Researcher: The target is ACR COG1399 from Eubacteriales: MNINLYDVLTVVGKEMSIETSLEQLQEDFQGEQLVLNSKEPFCVTLKCLEKNVVQIQCNLTIEAKRSCSRCLDDVMCEYPLTICRTVNVEKKEAYTDDASETDEICYIEDCTLDIDRLVLDELFTIIPMNVLCKEDCKGICKVCGTNLNKSTCNCDQTVPDPRMAVFSDIFNQFKEV

The starting minibinder is: SFEHDIKRYIMLKKKVIQLEELLILLNILIKETKNHKYINKHLKQEYKKAYKYYKFIRRHYVRSEKWVIRQIQKQ

Where do they meet?

Modeller: The binder's two helices cover the target's Asp121 to Met129, reaching Phe29, Thr82, Asp103 and the hydrophobic C-terminal region. Both the complexes and the binding outcomes are computed, not measured. Mutations are always in the binder, and their contact partners belong to the target.

Researcher: What about histidine 4 to tyrosine with isoleucine 39 to tyrosine? His4 hydrogen-bonds to Thr82's backbone; Ile39 has no stable partner.

Modeller: This candidate is predicted to strengthen binding and becomes the reference, the design to build on and beat. Tyr4 lies against Leu81, Thr82 and Glu122, hydrogen-bonding to the glutamate, while Tyr39 meets Met164. The larger rings probably extend the interface, though either could be responsible.

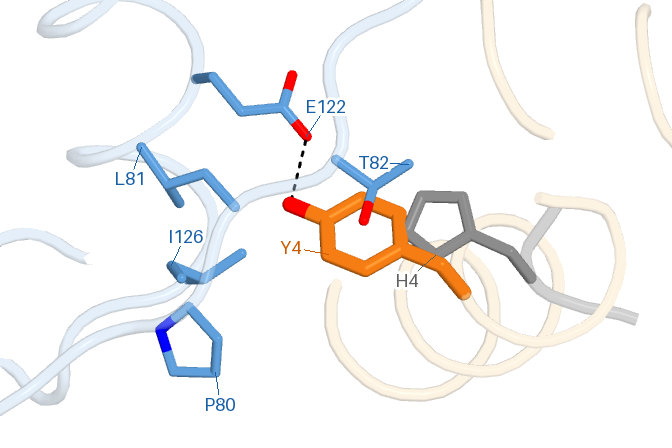
Histidine 4 to tyrosine near Thr82 and Glu122, with the old side chain gray, the new orange and target residues blue. These views use one predicted model apiece and draw its polar contacts as dashes; the description keeps to bonds found in a majority of the models.

Researcher: Leucine 12 to proline and histidine 60 to asparagine? Both original residues touch Thr125, and His60 hydrogen-bonds to Asp121.

Modelled binding weakens greatly, with no reliable placement. Proline probably disrupts the first helix, and asparagine may fall short of Asp121.

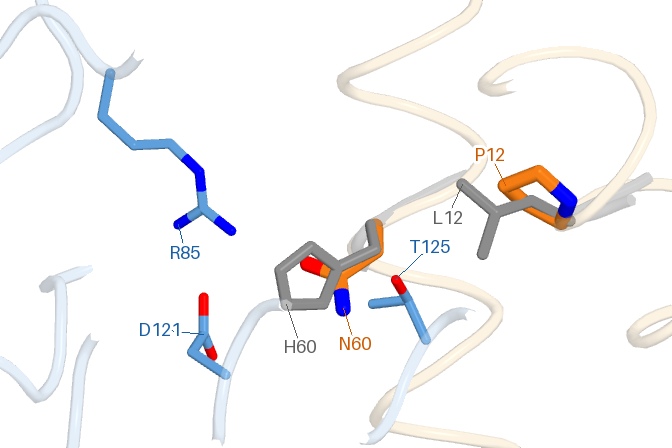
Leucine 12 to proline and histidine 60 to asparagine, overlaid on the reference near Asp121 and Thr125.

Researcher: Tyrosine 4 to leucine and glutamate 32 to leucine? Tyr4 bonds to Glu122; Glu32 rests on Phe167.

Modeller: They are predicted to weaken binding sharply. Leu4 only grazes Thr82, Leu32 lacks a lasting contact, and binder Arg8 loses packing. Tyrosine's reach and hydroxyl may both matter.

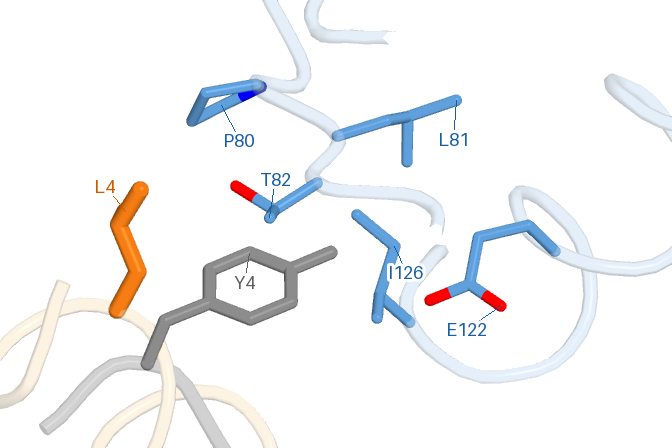
Tyrosine 4 to leucine beside Thr82 and Glu122.

Researcher: Tyrosine 4 to histidine, with arginine 59 to lysine? Tyr4 spans Leu81, Thr82 and Glu122; Arg59 touches Asp103.

Modeller: Expect much weaker binding. The binder shifts, His4 bonds to Thr82 but misses Glu122, and Lys59 hardly reaches Asp103. Both replacements may be too short.

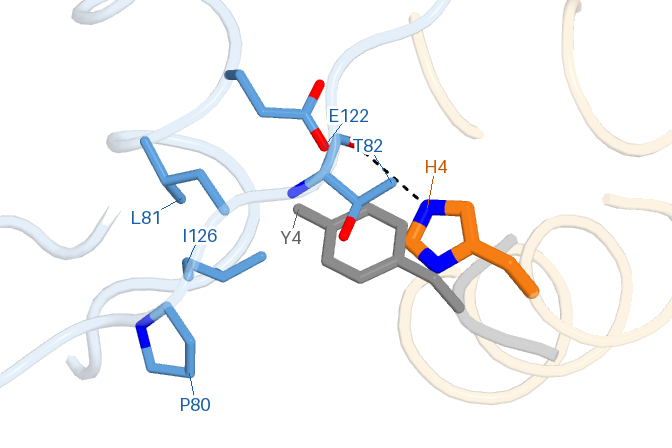
Tyrosine 4 to histidine beside Thr82 and Glu122.

Researcher: Isoleucine 57 to glutamate and arginine 63 to lysine? Ile57 brushes Phe124 and Thr125; Arg63 contacts Asp103.

Modeller: Predicted binding weakens severely, leaving the arrangement uncertain. A carboxylate beside hydrophobic Phe124 could be costly.

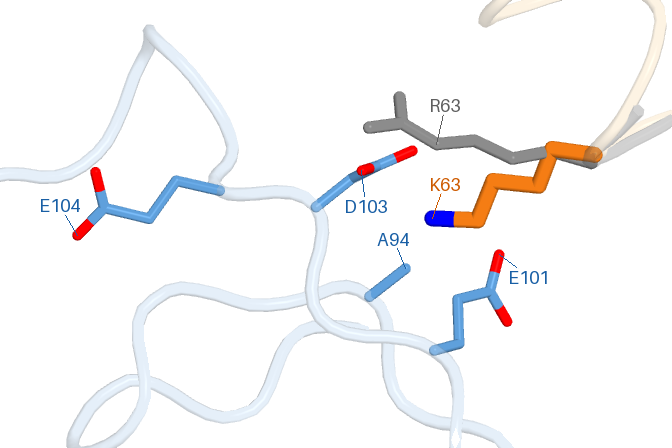
Arginine 63 to lysine, overlaid on the reference near Asp103 and Glu104.

Researcher: Tyrosine 53 to histidine and arginine 59 to serine? Tyr53 sits against Phe29, Gln30 and Met129 and bonds to Phe124's backbone; Arg59 meets Asp103.

Modeller: The pair is predicted to weaken binding greatly. No dependable complex emerges, perhaps because the smaller side chains leave gaps.

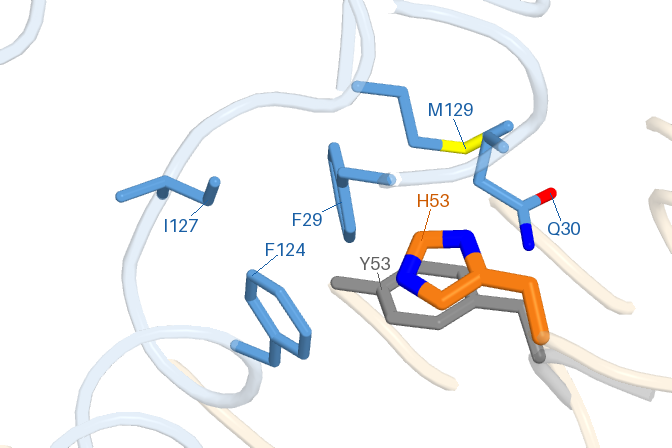
Tyrosine 53 to histidine, overlaid on the reference near Phe29 and Met129.

Researcher: Leucine 22 to isoleucine, tyrosine 53 to arginine, arginine 70 to lysine and lysine 74 to tyrosine? Leu22 touches Phe171 and Phe174, Tyr53 bonds to Phe124, and the others lack stable partners.

Modeller: Together they are predicted to strengthen binding, making this the reference. In a shifted pose, Arg53 keeps tyrosine's packing and hydrogen-bonds to the backbones of Phe124, Ile127 and Val177. Ile22 meets Gln173 and Phe174, Lys70 touches Tyr95 and forms a salt bridge with Asp97, and Tyr74 stays free. Arginine's long stem and hydrogen-bond donors plausibly suit this pocket, but its contribution isn't isolated.

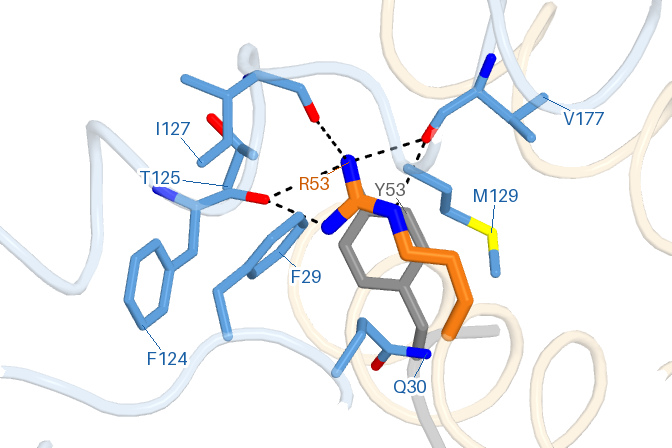
Tyrosine 53 to arginine among Phe29, Phe124, Ile127 and Val177.

Researcher: Leucine 19 to arginine, leucine 43 to asparagine, arginine 53 to glutamine and arginine 59 to lysine? The leucines cover Val177 and Phe167 respectively, Arg53 fills its pocket, and Arg59 pairs with Asp103.

Modeller: Binding is predicted to weaken drastically, with no clear placement. Polar replacements probably suit those hydrophobic partners poorly.

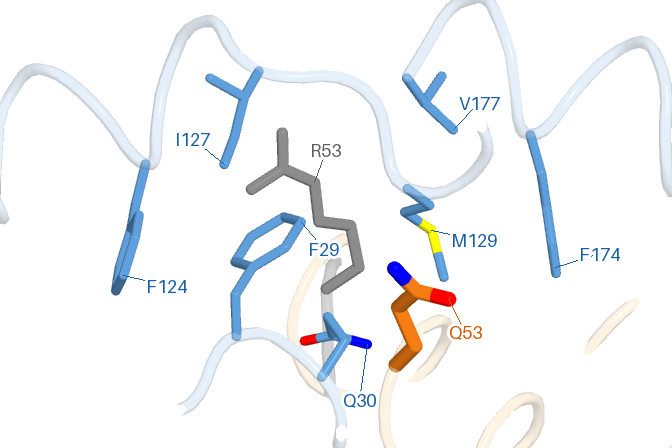
Arginine 53 to glutamine, overlaid on the reference near Phe124 and Met129.

Researcher: Arginine 8 to lysine, leucines 12 and 19 to phenylalanine, and lysine 70 to arginine? In order, they contact Glu122, Thr125, Val177 and Asp97.

Modeller: Computed binding weakens greatly, and the new contacts are unresolved. The bulky rings may crowd the interface.

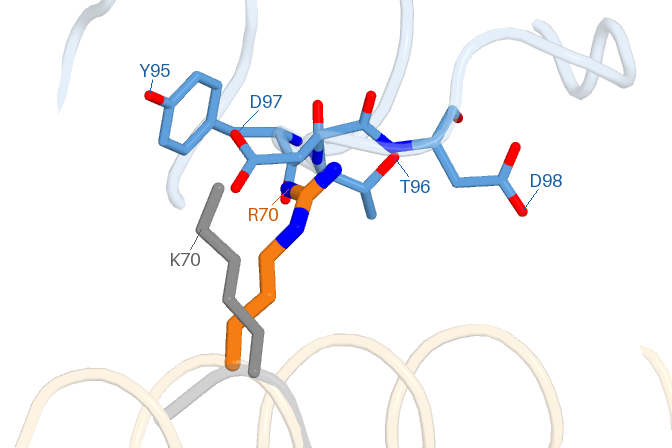
Lysine 70 to arginine, overlaid on the reference near Tyr95 and Asp97.

Researcher: Glutamine 18 to serine and tryptophan 67 to aspartate? Gln18 hydrogen-bonds to Glu176; Trp67 leans on Thr86.

Modeller: These are predicted to weaken binding, though less severely. Ser18 skims Phe174 and Val177, and Asp67 finds no steady partner. Shortening both side chains likely sacrifices useful peripheral contacts.

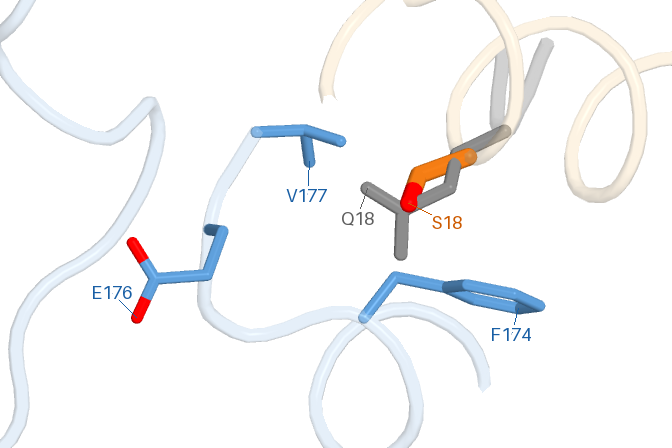
Glutamine 18 to serine beside Phe174, Glu176 and Val177.

Researcher: Tyrosine 4 to histidine, arginine 53 to tryptophan, arginine 59 to lysine and tryptophan 67 to threonine? Their respective partners include Glu122, Phe124, Asp103 and Thr86.

Modeller: A large weakening of binding is predicted. Trp53 occupies the pocket without the backbone hydrogen bonds, His4 merely touches Thr82, Lys59 grazes Asp103, and Thr67 disengages. Packing alone seems unable to replace the polar contacts.

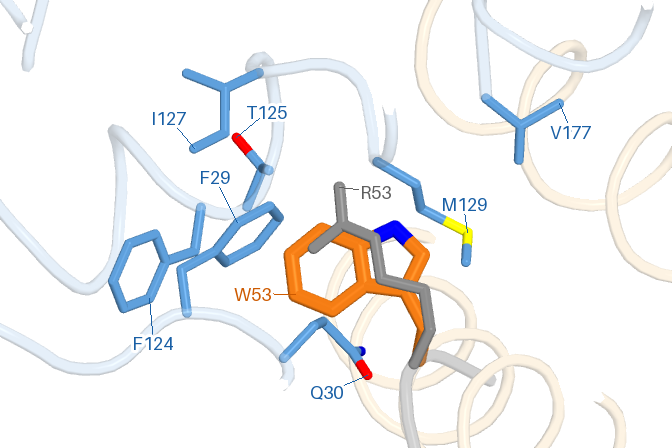
Arginine 53 to tryptophan among Phe29, Phe124 and Met129.

Researcher: Arginine 8 to phenylalanine, leucine 19 to tyrosine, tyrosine 39 to asparagine and tryptophan 67 to valine? They currently meet Glu122, Val177, Met164 and Thr86, respectively.

Modeller: Predicted binding is far weaker, without a trustworthy pose. Removing the salt bridge to Glu122 is one possible cause.

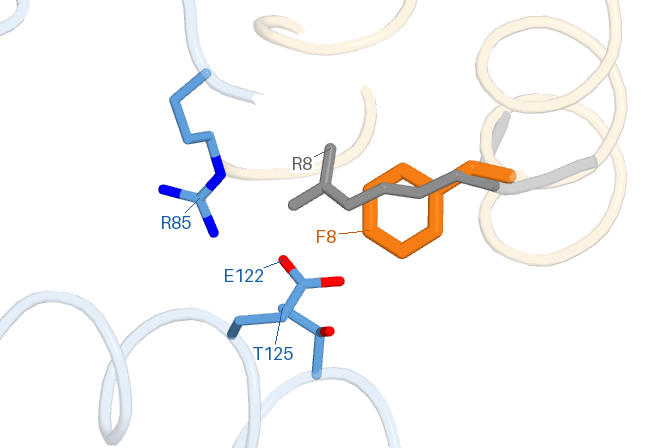
Arginine 8 to phenylalanine, overlaid on the reference near Arg85 and Glu122.

Researcher: Arginine 8 to lysine and arginine 63 to glutamate? These arginines form salt bridges with Glu122 and Asp103, respectively.

Modeller: That is predicted to weaken binding sharply. The binder moves, and neither replacement holds a contact. The acidic loop probably repels binder Glu63, while lysine may lack arginine's reach.

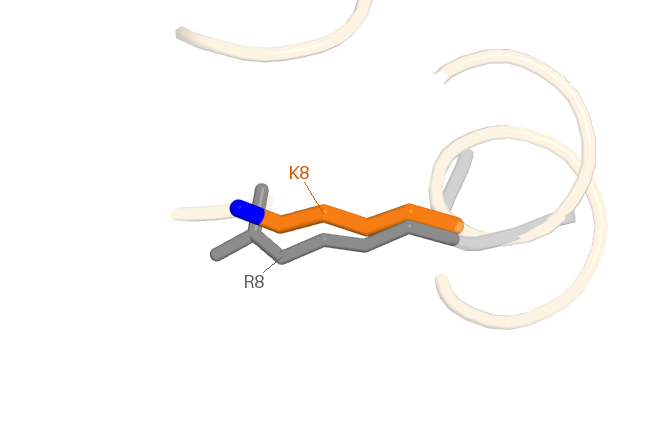
Arginine 8 to lysine, with the old binder laid onto the new pose.

Researcher: Tyrosine 4 to histidine, histidine 42 to leucine, arginine 53 to asparagine and tyrosine 74 to lysine? Tyr4 bonds to Thr82 and Glu122, His42 touches Phe167, Arg53 grips target backbone, and Tyr74 is free.

Modeller: Binding weakens greatly in the prediction, and no convincing arrangement appears. Asparagine is probably too short to span the pocket.

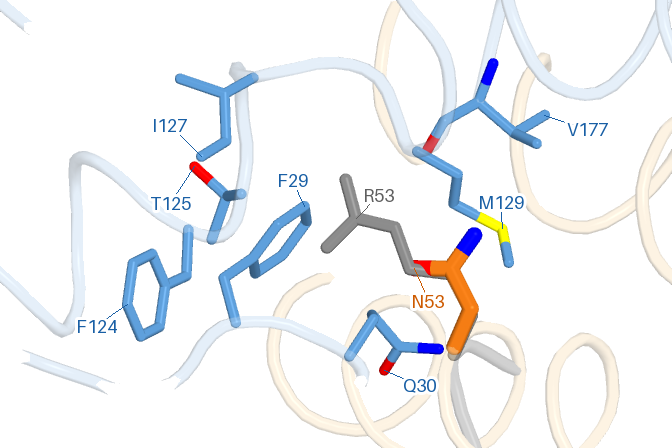
Arginine 53 to asparagine, overlaid on the reference near Phe124 and Ile127.

Researcher: Arginine 8 to lysine, lysine 15 to serine, phenylalanine 56 to isoleucine and lysine 70 to arginine? Arg8 pairs with Glu122, Lys15 bonds to the Thr125 and Ile126 backbones, Phe56 covers Phe124, and Lys70 pairs with Asp97.

Modeller: They are expected to weaken binding severely. The placement is unreliable, possibly because serine and isoleucine give up central contacts.

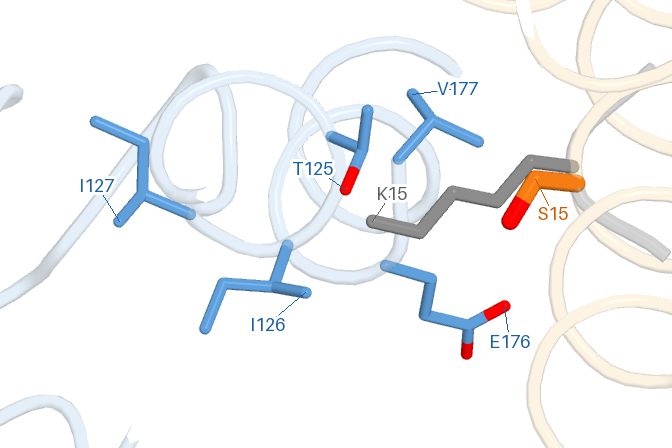
Lysine 15 to serine, overlaid on the reference near Thr125 and Ile126.

Researcher: Leucine 12 to methionine and lysine 49 to isoleucine? Leu12 touches Thr125; Lys49 contacts Met129 and bonds through its backbone to Gln30.

Modeller: Much weaker binding is predicted, with no settled pose. The contacts don't explain so large an effect.

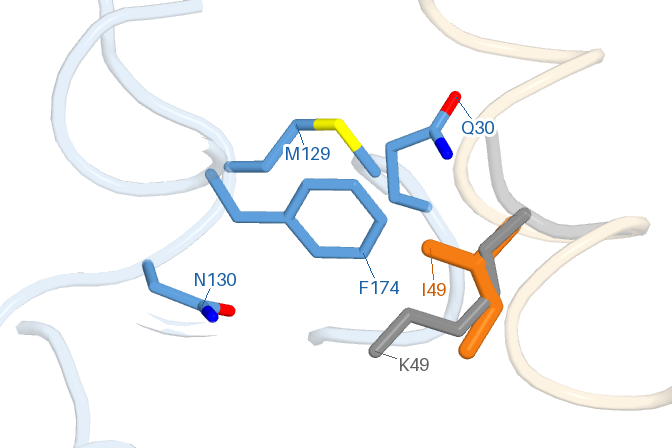
Lysine 49 to isoleucine, overlaid on the reference near Gln30 and Met129.

Researcher: Threonine 33 to isoleucine and alanine 50 to glutamate? Thr33 rests against Arg163; Ala50 just reaches Met129.

Modeller: This pair is predicted to weaken binding greatly, leaving the complex ill-defined. Glutamate may be too large and charged for the space beside Met129.

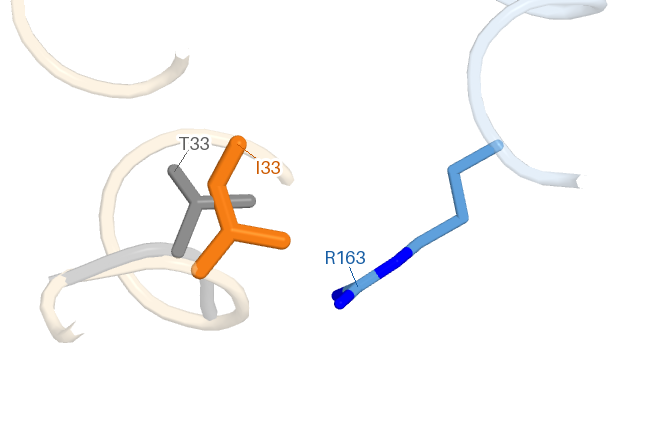
Threonine 33 to isoleucine, overlaid on the reference near Arg163.

Researcher: Which candidate comes out best?

Modeller: The predictions favor the one carrying Tyr4, Ile22, Tyr39, Arg53, Lys70 and Tyr74: SFEYDIKRYIMLKKKVIQLEEILILLNILIKETKNHKYYNKHLKQEYKKAYKRYKFIRRHYVRSEKWVIKQIQYQ

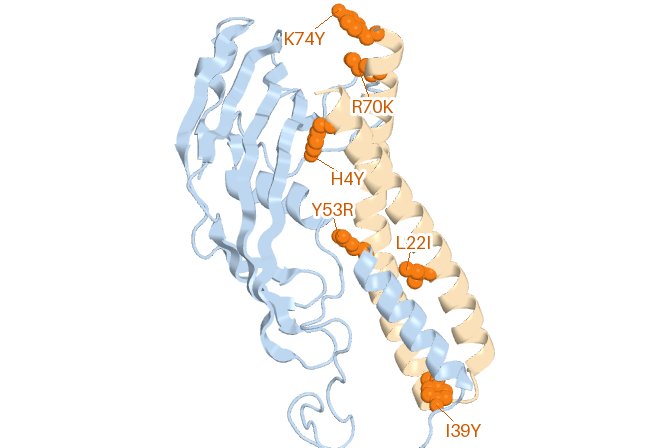
The final complex, with the target pale blue, the binder pale orange and side chains changed from the start as orange spheres.

Researcher: What does this target want from a binder?

Modeller: Because mutations come in groups, individual preferences are inferences. Centrally, the predictions favor long hydrogen-bond donors, binder Arg53 and Lys15, reaching the target backbone from Phe124 to Ile127, with binder Leu12 and Phe56 packing alongside. Target Asp121 and Glu122 suit polar partners: binder His60, Tyr4 and Arg8. Target Asp97 and Asp103 suit positive ones: binder Lys70, Arg59 and Arg63. The target's C-terminal region favors hydrophobic or aromatic side chains at binder positions 19, 22, 39 and 43.

The predictions argue against shortening these contacts, swapping binder Arg8, Arg59 or Arg63 for lysine, putting proline within a helix, or placing acids beside hydrophobic or acidic patches.